Target, an aliphatic sulfonate ABC transporter substrate-binding protein from Nostoc sp. (possibly one domain of it): MKAEWAGPFDRCATLLQAISANQADIGGCGDIPGLSAIAAGQELCIGAVQRPRPESLSSAIVVRGDSPIRKPADLVGKKVAVNQAGAGEYLLLKVLEKENISKDKVQRVFLAPSDAAPALYQGTVDAWAVWEPYISVAELEHGARRITTTHPAPTYSVMLVRNEAAAKSPEAVKAAFKGLGEEYDWLNVNTAKSAEFLVKDIKISPAVAKRVTENQGPQLLTTPNADDVTKIQKTADWMLEQKILPKRVDVAATICPTAK

Starting binder, a 122-residue nanobody: QVQLQESGGGLVQPGGSLRLSCAASGYTIGNVNSNWVRQAPGEGREWVSGITGRSGTTYYADSVKGRFTIARDNVKNTLYLLMDSLKSDDTAVYYCARLGPIGYFGIIKTYWGQGTQVTVSS

Predicted complex (target, then binder):
């Protein structure tokens, strides 16, 4: 079996390219790749957020089922696949930080998920820091297993809006996020339908989609408040300190006028 | 598979009325956000009105508020724009548009119709 699609999370750069090409005015991605795009000079603002859930199982470090690696400390001297400057790299570095392990003791191998999956299965990397649906595909279809449970410092998802669209069409942006918020609220209590949309939207098996929905839990779309801005700023400042971002992002300045 | 077909445009005098229709196929119109967008000659696209799928909450650009009404008929799977008190500034090609499918992981595509011309002659 061949997994040729890249999934929505590793395609945040592709989504942002569609926004830049005027193919879309609004798109969602994790705050880490969103902050990276803004630091690179893209004209985007944050119009809404999804707050992290500490109990979410949507992110993990996974290994092959036959691996001797059982816990994060076993990663010392190992190769770990991560998406550079993305959610996987952030997960790995925060796991190592929590365990008081220097990042220099682990070899980060920078791969997109579509390349990281076969690298894990073929043994060219020892572990993979990744998110759903890749975790559930790896577990259910390839016998992989988690060595982490919840994320030690979970992150936001952000809804990005082109600055021009937010300025010229503020009521359109408000209408869009009102409607999307209503759809998430409905899906949160209609989980079987949510799994059906995953099967159709990202073309995963029903068994994988069911587990993804269970591991992710409810998703709430909301307008960012001052506490949200502070927490996202903390992530951005940490990324700058780690040299993942090329320059500081002032998160408060990136909030769309429609969300203030 | 998703298809949007606008109709009902035409020539009208100032102060007149028109009803635009958008027949939707390939999805259920009551489940997603629907919008009207217009483009006057030589100008960029301007959002006109929207209706949310679940609650049916309506939104209007300030330029049309009080004069235009967005509505839908879920049986016919059709979106409407009722335009009253038309002005020469309303002259444009009108498009219906929807936000993309309910994406659990955040890809939001916009689908467009071919447009229908509205001309308000002075």
């Amino acid at each position: 079996m061949k997994a040729e699609w890249a999934g929505p999370f590793d395609r945040c750069a592709t989504l942002l390219q569609a926004i830049s090409a005027n193919q879309a005015d609004i798109g969602g991605c994790g705050d880490i790749p969103g902050l990276s795009a803004i630091a690179a000079g893209q004209e985007l603002c944050i119009g809404a957020v999804q707050r992290p859930r500490p109990e979410s199982l949507s992110s993990a470090i996974v290994v092959r089922g036959d691996s001797p690696i059982r816990k994060p400390a076993d990663l010392v001297g190992k190769k770990v696949a991560v998406n550079q400057a993305g959610a996987g790299e952030y997960l790995l570095l925060k796991v190592l930080e929590k365990e008081n392990i220097s990042k220099d003791k682990v070899q980060r191998v920078f791969l997109a998920p579509s390349d990281a999956a076969p690298a894990l299965y073929q043994g060219t990397v020892d572990a993979w820091a990744v998110w759903e649906p890749y975790i559930s595909v790896a577990e259910l279809e390839h016998g992989a297993r988690r060595i982490t449970t919840t994320h030690p410092a979970p992150t936001y998802s952000v809804m990005l809006v082109r600055n021009e669209a937010a300025a010229k069409s503020p009521e359109a942006v408000k209408a869009a996020f009102k409607g999307l918020g209503e759809e998430y609220d409905w899906l949160n209590v209609n989980t079987a339908k949510s799994a059906e949309f995953l099967v159709k939207d990202i073309k995963i098996s029903p068994a994988v989609a069911k587990r993804v929905t269970e591991n992710q839990g409810p998703q709430l779309l909301t307008t960012p408040n001052a506490d949200d801005v502070t927490k996202i700023q903390k992530t951005a400042d940490w990324m700058l300190e780690q040299k993942i971002l090329p320059k500081r992002v002032d998160v408060a300045a990136t909030i769309c006028p429609t969300a203030k | 598979q998703v298809q949007l077909q606008e109709s009902g445009g035409g020539l009208v005098q100032p102060g007149g009325s028109l009803r635009l229709s958008c027949a939707a196929s390939g999805y259920t119109i009551g489940n997603v956000n629907s919008n009207w967008v217009r483009q006057a000659p030589g100008e960029g696209r301007e959002w006109v009105s929207g209706i949310t799928g679940r609650s049916g909450t309506t939104y209007y650009a300030d330029s049309v508020k009080g004069r235009f009404t967005i509505a839908r008929d879920n049986v016919k799977n059709t979106l409407y724009l009722l335009m009253d008190s038309l002005k020469s500034d309303d002259t444009a090609v009108y498009y219906c548009a929807r936000l993309g499918p309910i994406g659990y992981f955040g890809i939001i595509k916009t689908y467009w119709g071919q447009g229908t011309q509205v001309t308000v002659s002075s």

The site centred on the target helix running from Glu171 to Leu187. The nanobody laid CDR2 and framework Trp47 along it, while CDR3 reached the target strand at Ile26 and Gly28. Numbering is sequential along each chain and follows no antibody scheme. All structures and effects on binding described here came from prediction, with nothing measured in a laboratory.

The first mutant was R54Y+G103W+F105M. Binder Arg54 had rested on target Glu182 and Trp186, Gly103 had grazed Tyr184 and Asp201, and Phe105 had lain against Pro8 and Ile202. Following these changes, the complex showed impaired predicted binding. No reliable pose emerged, so the cause remained unclear.

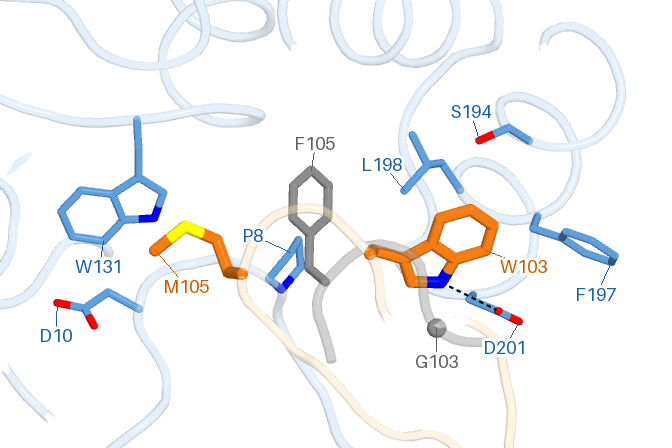
F105M and G103W near target Pro8, Phe197 and Asp201, with old side chains gray, new ones orange and target residues blue. Each close-up shows one of several predicted models, with close polar atoms joined by dashes; a bond that most other predictions lack is treated as absent in the text.

T52N+R54S+I108M again replaced Arg54, along with Thr52, which hydrogen-bonded to target Glu182, and Ile108, which sat on target Ile26 and Leu180. The predicted outcome for engagement of the target was a loss. The binder could not be placed with confidence, and either loop might have been responsible.

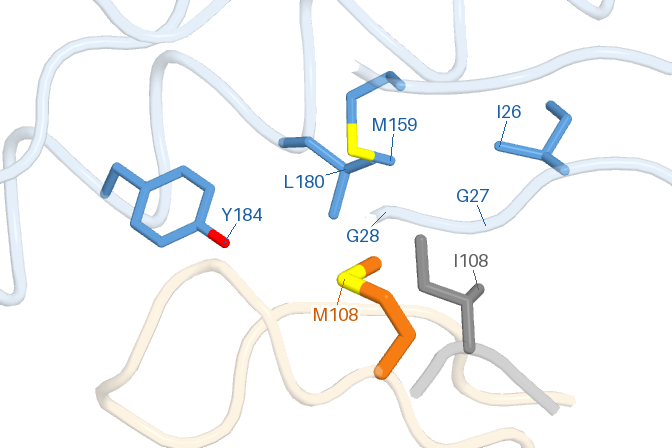
I108M beside target Ile26, Met159 and Leu180.

In I29F+I102F+G103Y, three binder positions became aromatic. Ile29 in CDR1 had no steady partner, while in CDR3 Ile102 touched target Glu183 and Gly103 skimmed Tyr184 and Asp201. When these changes entered the starting design, predicted binding improved, and all were carried forward. In a shifted pose, Phe102 met target Met159, Leu180 and Tyr184, and Tyr103 met Phe197, Leu198 and Asp201. Binder Phe29 made no steady contact, and Gly106 lost its backbone bond to target Gly28. Covering hydrophobic surface probably helped, though no single change could be credited.

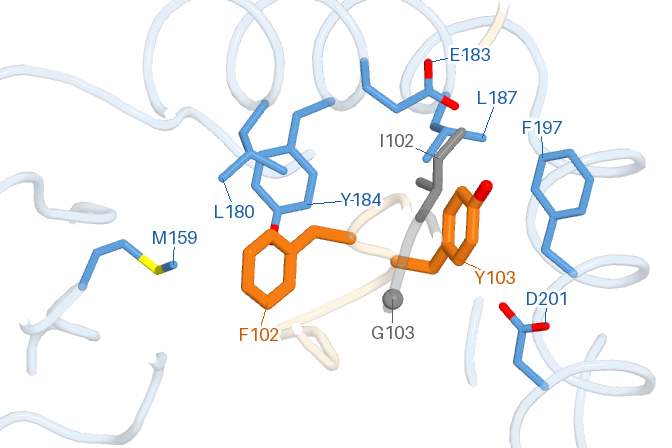
I102F and G103Y among target Met159, Leu180, Tyr184 and Phe197.

G53W put a tryptophan in CDR2, where glycine had made no lasting contact. Once it was made, the binder was expected to grip more tightly than the best design so far, and the change stayed. Trp53 only brushed target Glu183, but the pose moved, bringing binder Val32 onto target Ala176 and Ile108 back onto Leu180. Binder Phe29 now lay on target Phe197 and Lys200. The benefit therefore seemed indirect.

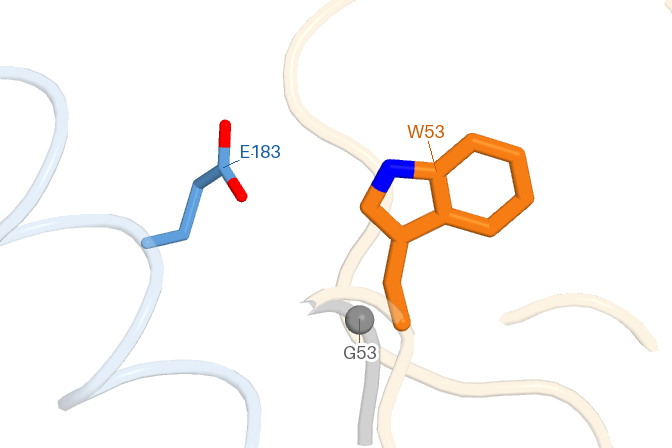
G53W beside target Glu183.

F29I+W53G+F102I restored three original residues. Phe29 had been against target Phe197 and Lys200, Trp53 near Glu183, and Phe102 against Leu180, Tyr184 and Leu187. This combination greatly weakened predicted affinity. Ile102 still found hydrophobic partners in the altered pose, but Ile29 found none, and binder Val32 left the target helix. Disengagement of CDR1 was a plausible cause.

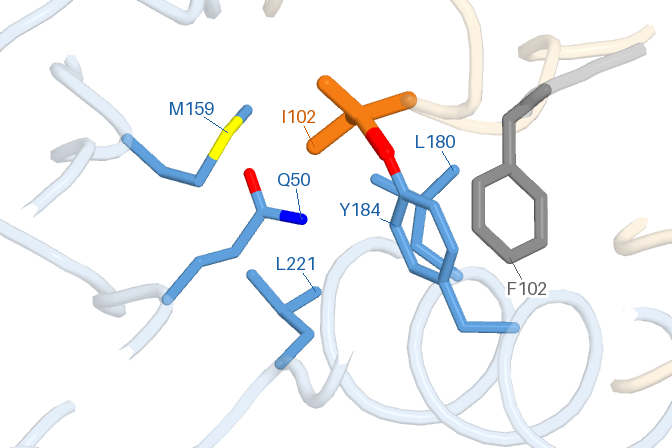
F102I near target Met159, Leu180 and Tyr184, with the old binder laid onto the new pose.

F102I+F105G+I108V trimmed CDR3. Phe102 and Ile108 shared target Leu180, and Phe105 covered target Gly7, Pro8 and Gln216. Given these changes, the mutant was expected to roughly equal the best design so far, and it was not adopted. Ile102 and Val108 both still reached Leu180, and binder Tyr103 gained a hydrogen bond to target Asp201. Neither lost ring appeared essential in this setting.

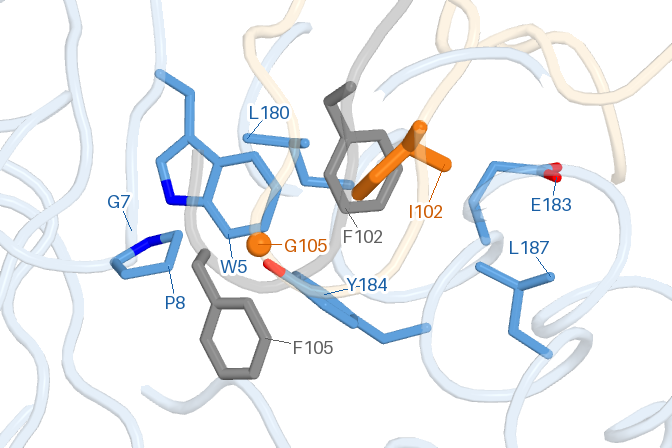
F102I and F105G with target Pro8, Leu180 and Tyr184.

F29I+F102I+F105G removed the same two CDR3 rings, together with the CDR1 ring on target Phe197 and Lys200. Following these changes, modelled binding was severely impaired, with no dependable pose. Because the CDR3 pair had been tolerated alongside I108V, suspicion fell on F29I.

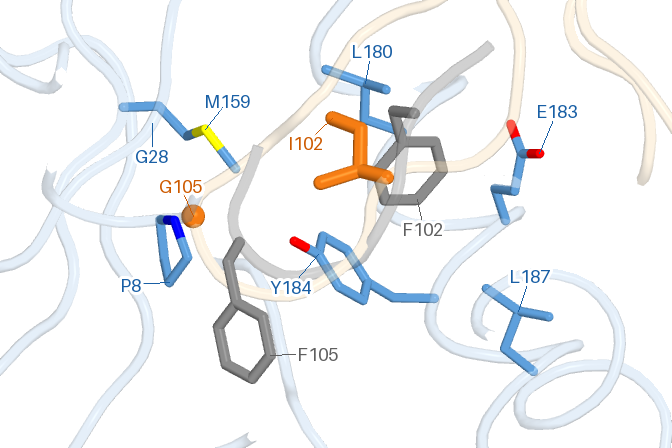
F102I and F105G with target Pro8, Met159 and Tyr184.

Next came N33G+Y104F+F105G. Asn33 had hydrogen-bonded to the backbone of target Ala175, Tyr104 had touched target Tyr184, Gln216 and Gln219, and Phe105 had covered the patch around Pro8. The predicted outcome was essentially no change, and the best design so far stood. After a shift, Phe104 lay on target Tyr184, Leu187 and Gln219, while the glycines contributed little contact. The hydroxyl of binder Tyr104 seemed dispensable in this pose.

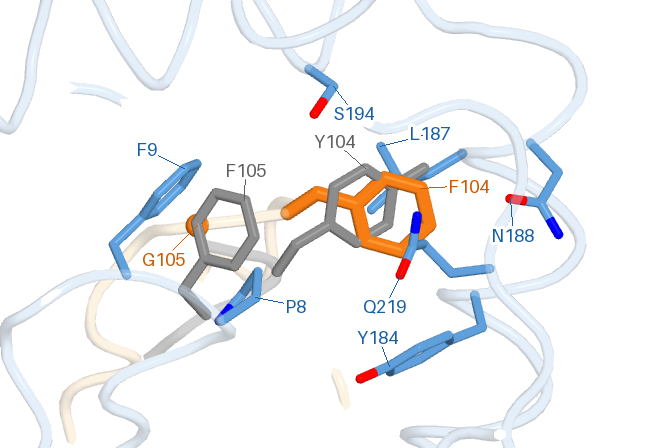
Y104F and F105G near target Phe9, Tyr184, Leu187 and Gln219.

F29I+N33G+I108V altered the ring on target Phe197 and Lys200, the amide bonded to Ala175 and the side chain on Leu180. When these changes were introduced, predicted binding declined sharply, and no trustworthy pose remained. N33G and I108V had each appeared in a neutral mutant, which again implicated the loss of binder Phe29.

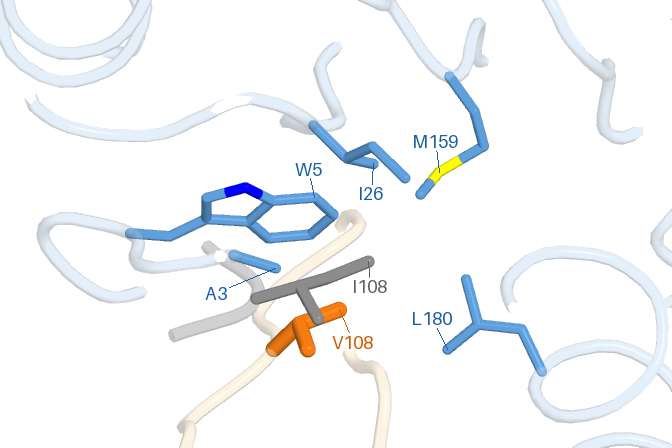
I108V near target Ile26, Met159 and Leu180.

P101V+Y103F+I108L returned to CDR3, where Pro101 had no steady partner, Tyr103 now only grazed target Leu198 and Asp201, and Ile108 touched Leu180. Once these changes were made, the binder was predicted to hold the target more tightly, and this became the best design so far. In the new pose, Val101 took over target Leu180 as Phe102 withdrew. Phe103 settled against target Glu183, Tyr184, Leu187 and Phe197, its backbone bonding to Asp201. Leu108 paired backbones with target Ile26, and Tyr104 gained hydrogen bonds to target Arg11 and Glu132. The gain probably reflected a better seating of the whole loop.

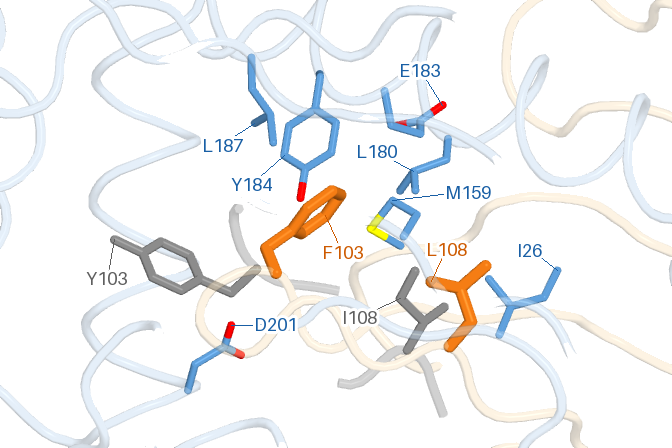
Y103F and I108L with target Ile26, Tyr184, Leu187 and Asp201.

In L99I+F102I+K109Y, the old Leu99 had rested on target Ala176, Phe102 had scarcely reached Asp201, and Lys109 had no regular contact. These changes weakened predicted affinity. Ile102 met target Asp201, but the pose shifted, and binder Phe103 and Tyr104 lost their hydrogen bonds to target Asp201, Arg11 and Glu132. Those losses likely outweighed the new packing.

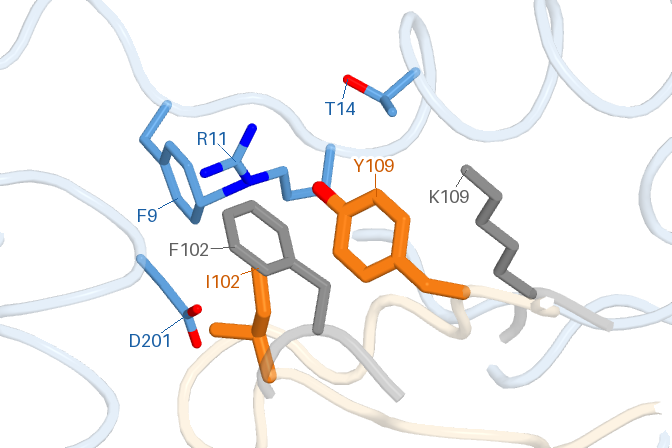
F102I and K109Y near target Arg11, Thr14 and Asp201.

K109Y was then made alone, replacing a lysine with no steady target partner. Given this change, the mutant was expected to fall far short of the best design so far. Tyr109 merely brushed target Arg11, while the pose moved and binder Phe103 came off target Glu183 and Phe197. A ring here may have disturbed the seating of CDR3, though the contacts did not explain why the preceding triple suffered less.

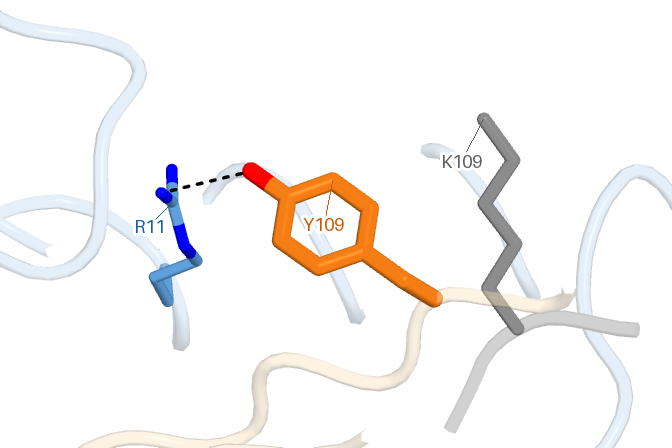
K109Y beside target Arg11.

N31I replaced a CDR1 asparagine that lightly touched target Glu183. Following this change, the complex showed about the same predicted binding, and the asparagine stayed. Isoleucine made the same glancing contact, suggesting a peripheral position with little to bury.

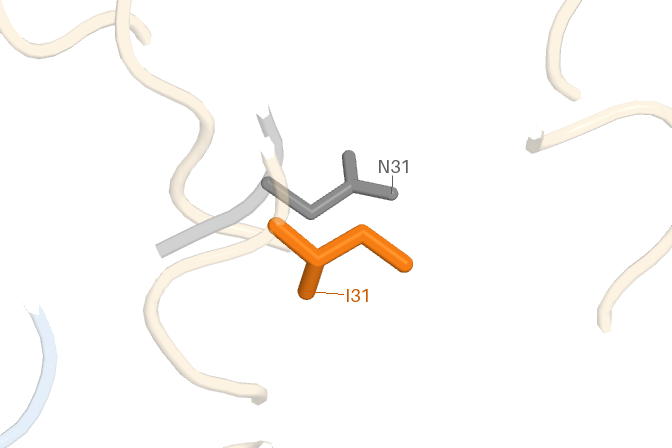
N31I, with no target residue close enough to be drawn.

L99I, on its own, moved the branch point of the side chain resting on target Ala176. The computed outcome was no appreciable change, so leucine was retained. Ile99 barely reached Ala176, and binder Phe29 left target Phe197 and Lys200, while Tyr104 gained a backbone bond to target Asp201. These effects may have offset one another.

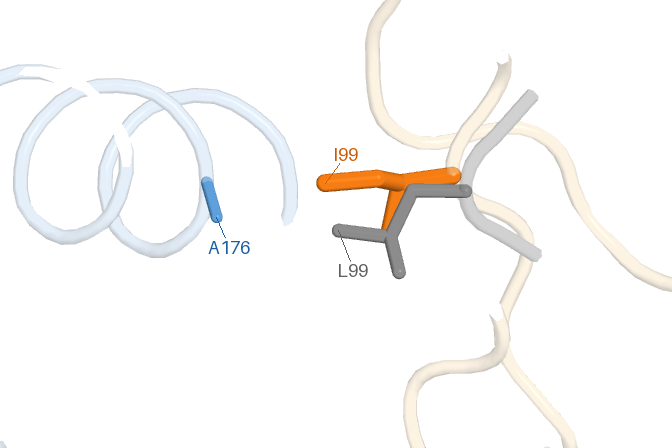
L99I beside target Ala176.

S55G+F103N+F105L involved two loops. Ser55 had hydrogen-bonded to target Glu182, Phe103 had lain among Tyr184, Leu187 and Phe197, and Phe105 had touched Ile202 and bonded through its backbone to Arg11. When these changes were introduced, predicted binding fell steeply, leaving no credible pose. Losing the serine hydroxyl and putting an amide against a hydrophobic patch were both plausible causes.

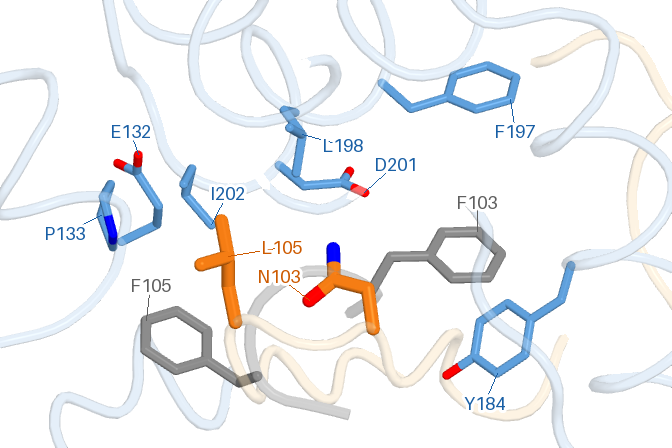
F105L and F103N among target Tyr184, Phe197, Asp201 and Ile202.

F29I+N31L+Y104F changed the ring on target Phe197 and Lys200, the asparagine near Glu183, and binder Tyr104. That tyrosine now lay against target Trp5, Pro133, Leu198 and Ile202 and hydrogen-bonded to the backbones of Ala6 and Glu132. Once these changes were made, the binder was expected to grip far more loosely, and its pose was uncertain. F29I was again suspect, but the tyrosine hydroxyl, dispensable earlier, now had bonds to lose.

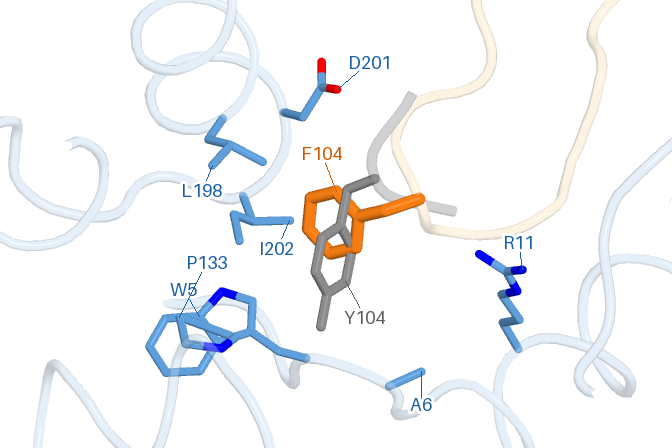
Y104F near target Trp5, Ala6, Pro133 and Ile202, with the mutant laid onto the earlier design's pose.

The best design overall carried I29F+G53W+P101V+I102F+G103F+I108L. It had a confidently modelled interface and was predicted to bind far better than the start.

Its sequence: QVQLQESGGGLVQPGGSLRLSCAASGYTFGNVNSNWVRQAPGEGREWVSGITWRSGTTYYADSVKGRFTIARDNVKNTLYLLMDSLKSDDTAVYYCARLGVFFYFGILKTYWGQGTQVTVSS

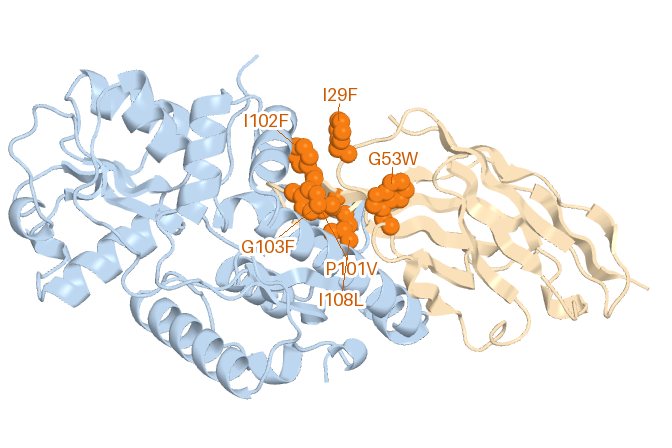
The whole final complex, with the target pale blue, the binder pale orange and side chains that differ from the start as orange spheres.

The predictions favored a binder that combined hydrophobic packing with well-placed hydrogen bonds. In CDR3, that meant an aromatic residue at 103 against target Tyr184, Leu187 and Phe197, a small aliphatic at 101 on Leu180, and a tyrosine at 104 bonding to target backbone. Binder Gly106 and Leu108 paired with the target strand at Gly28 and Ile26. In CDR2, the small hydroxyl side chains of Thr52 and Ser55 held target Glu182, and Arg54 formed a salt bridge with Glu183, while binder Trp47 and Tyr59 covered the start of the helix.

The predictions also favored phenylalanine at binder position 29. Every mutant that restored isoleucine fared far worse, although that change was never isolated and the ring's contacts were once lost without penalty. Binder positions 31, 99 and 102 appeared more forgiving. The changes to avoid were tyrosine at 109 and, on the evidence of combined changes only, asparagine at 103 or replacement of the polar CDR2 contacts. Trp53 and Lys109 were both worth keeping despite hardly touching the target, probably because they influenced how the loops sat.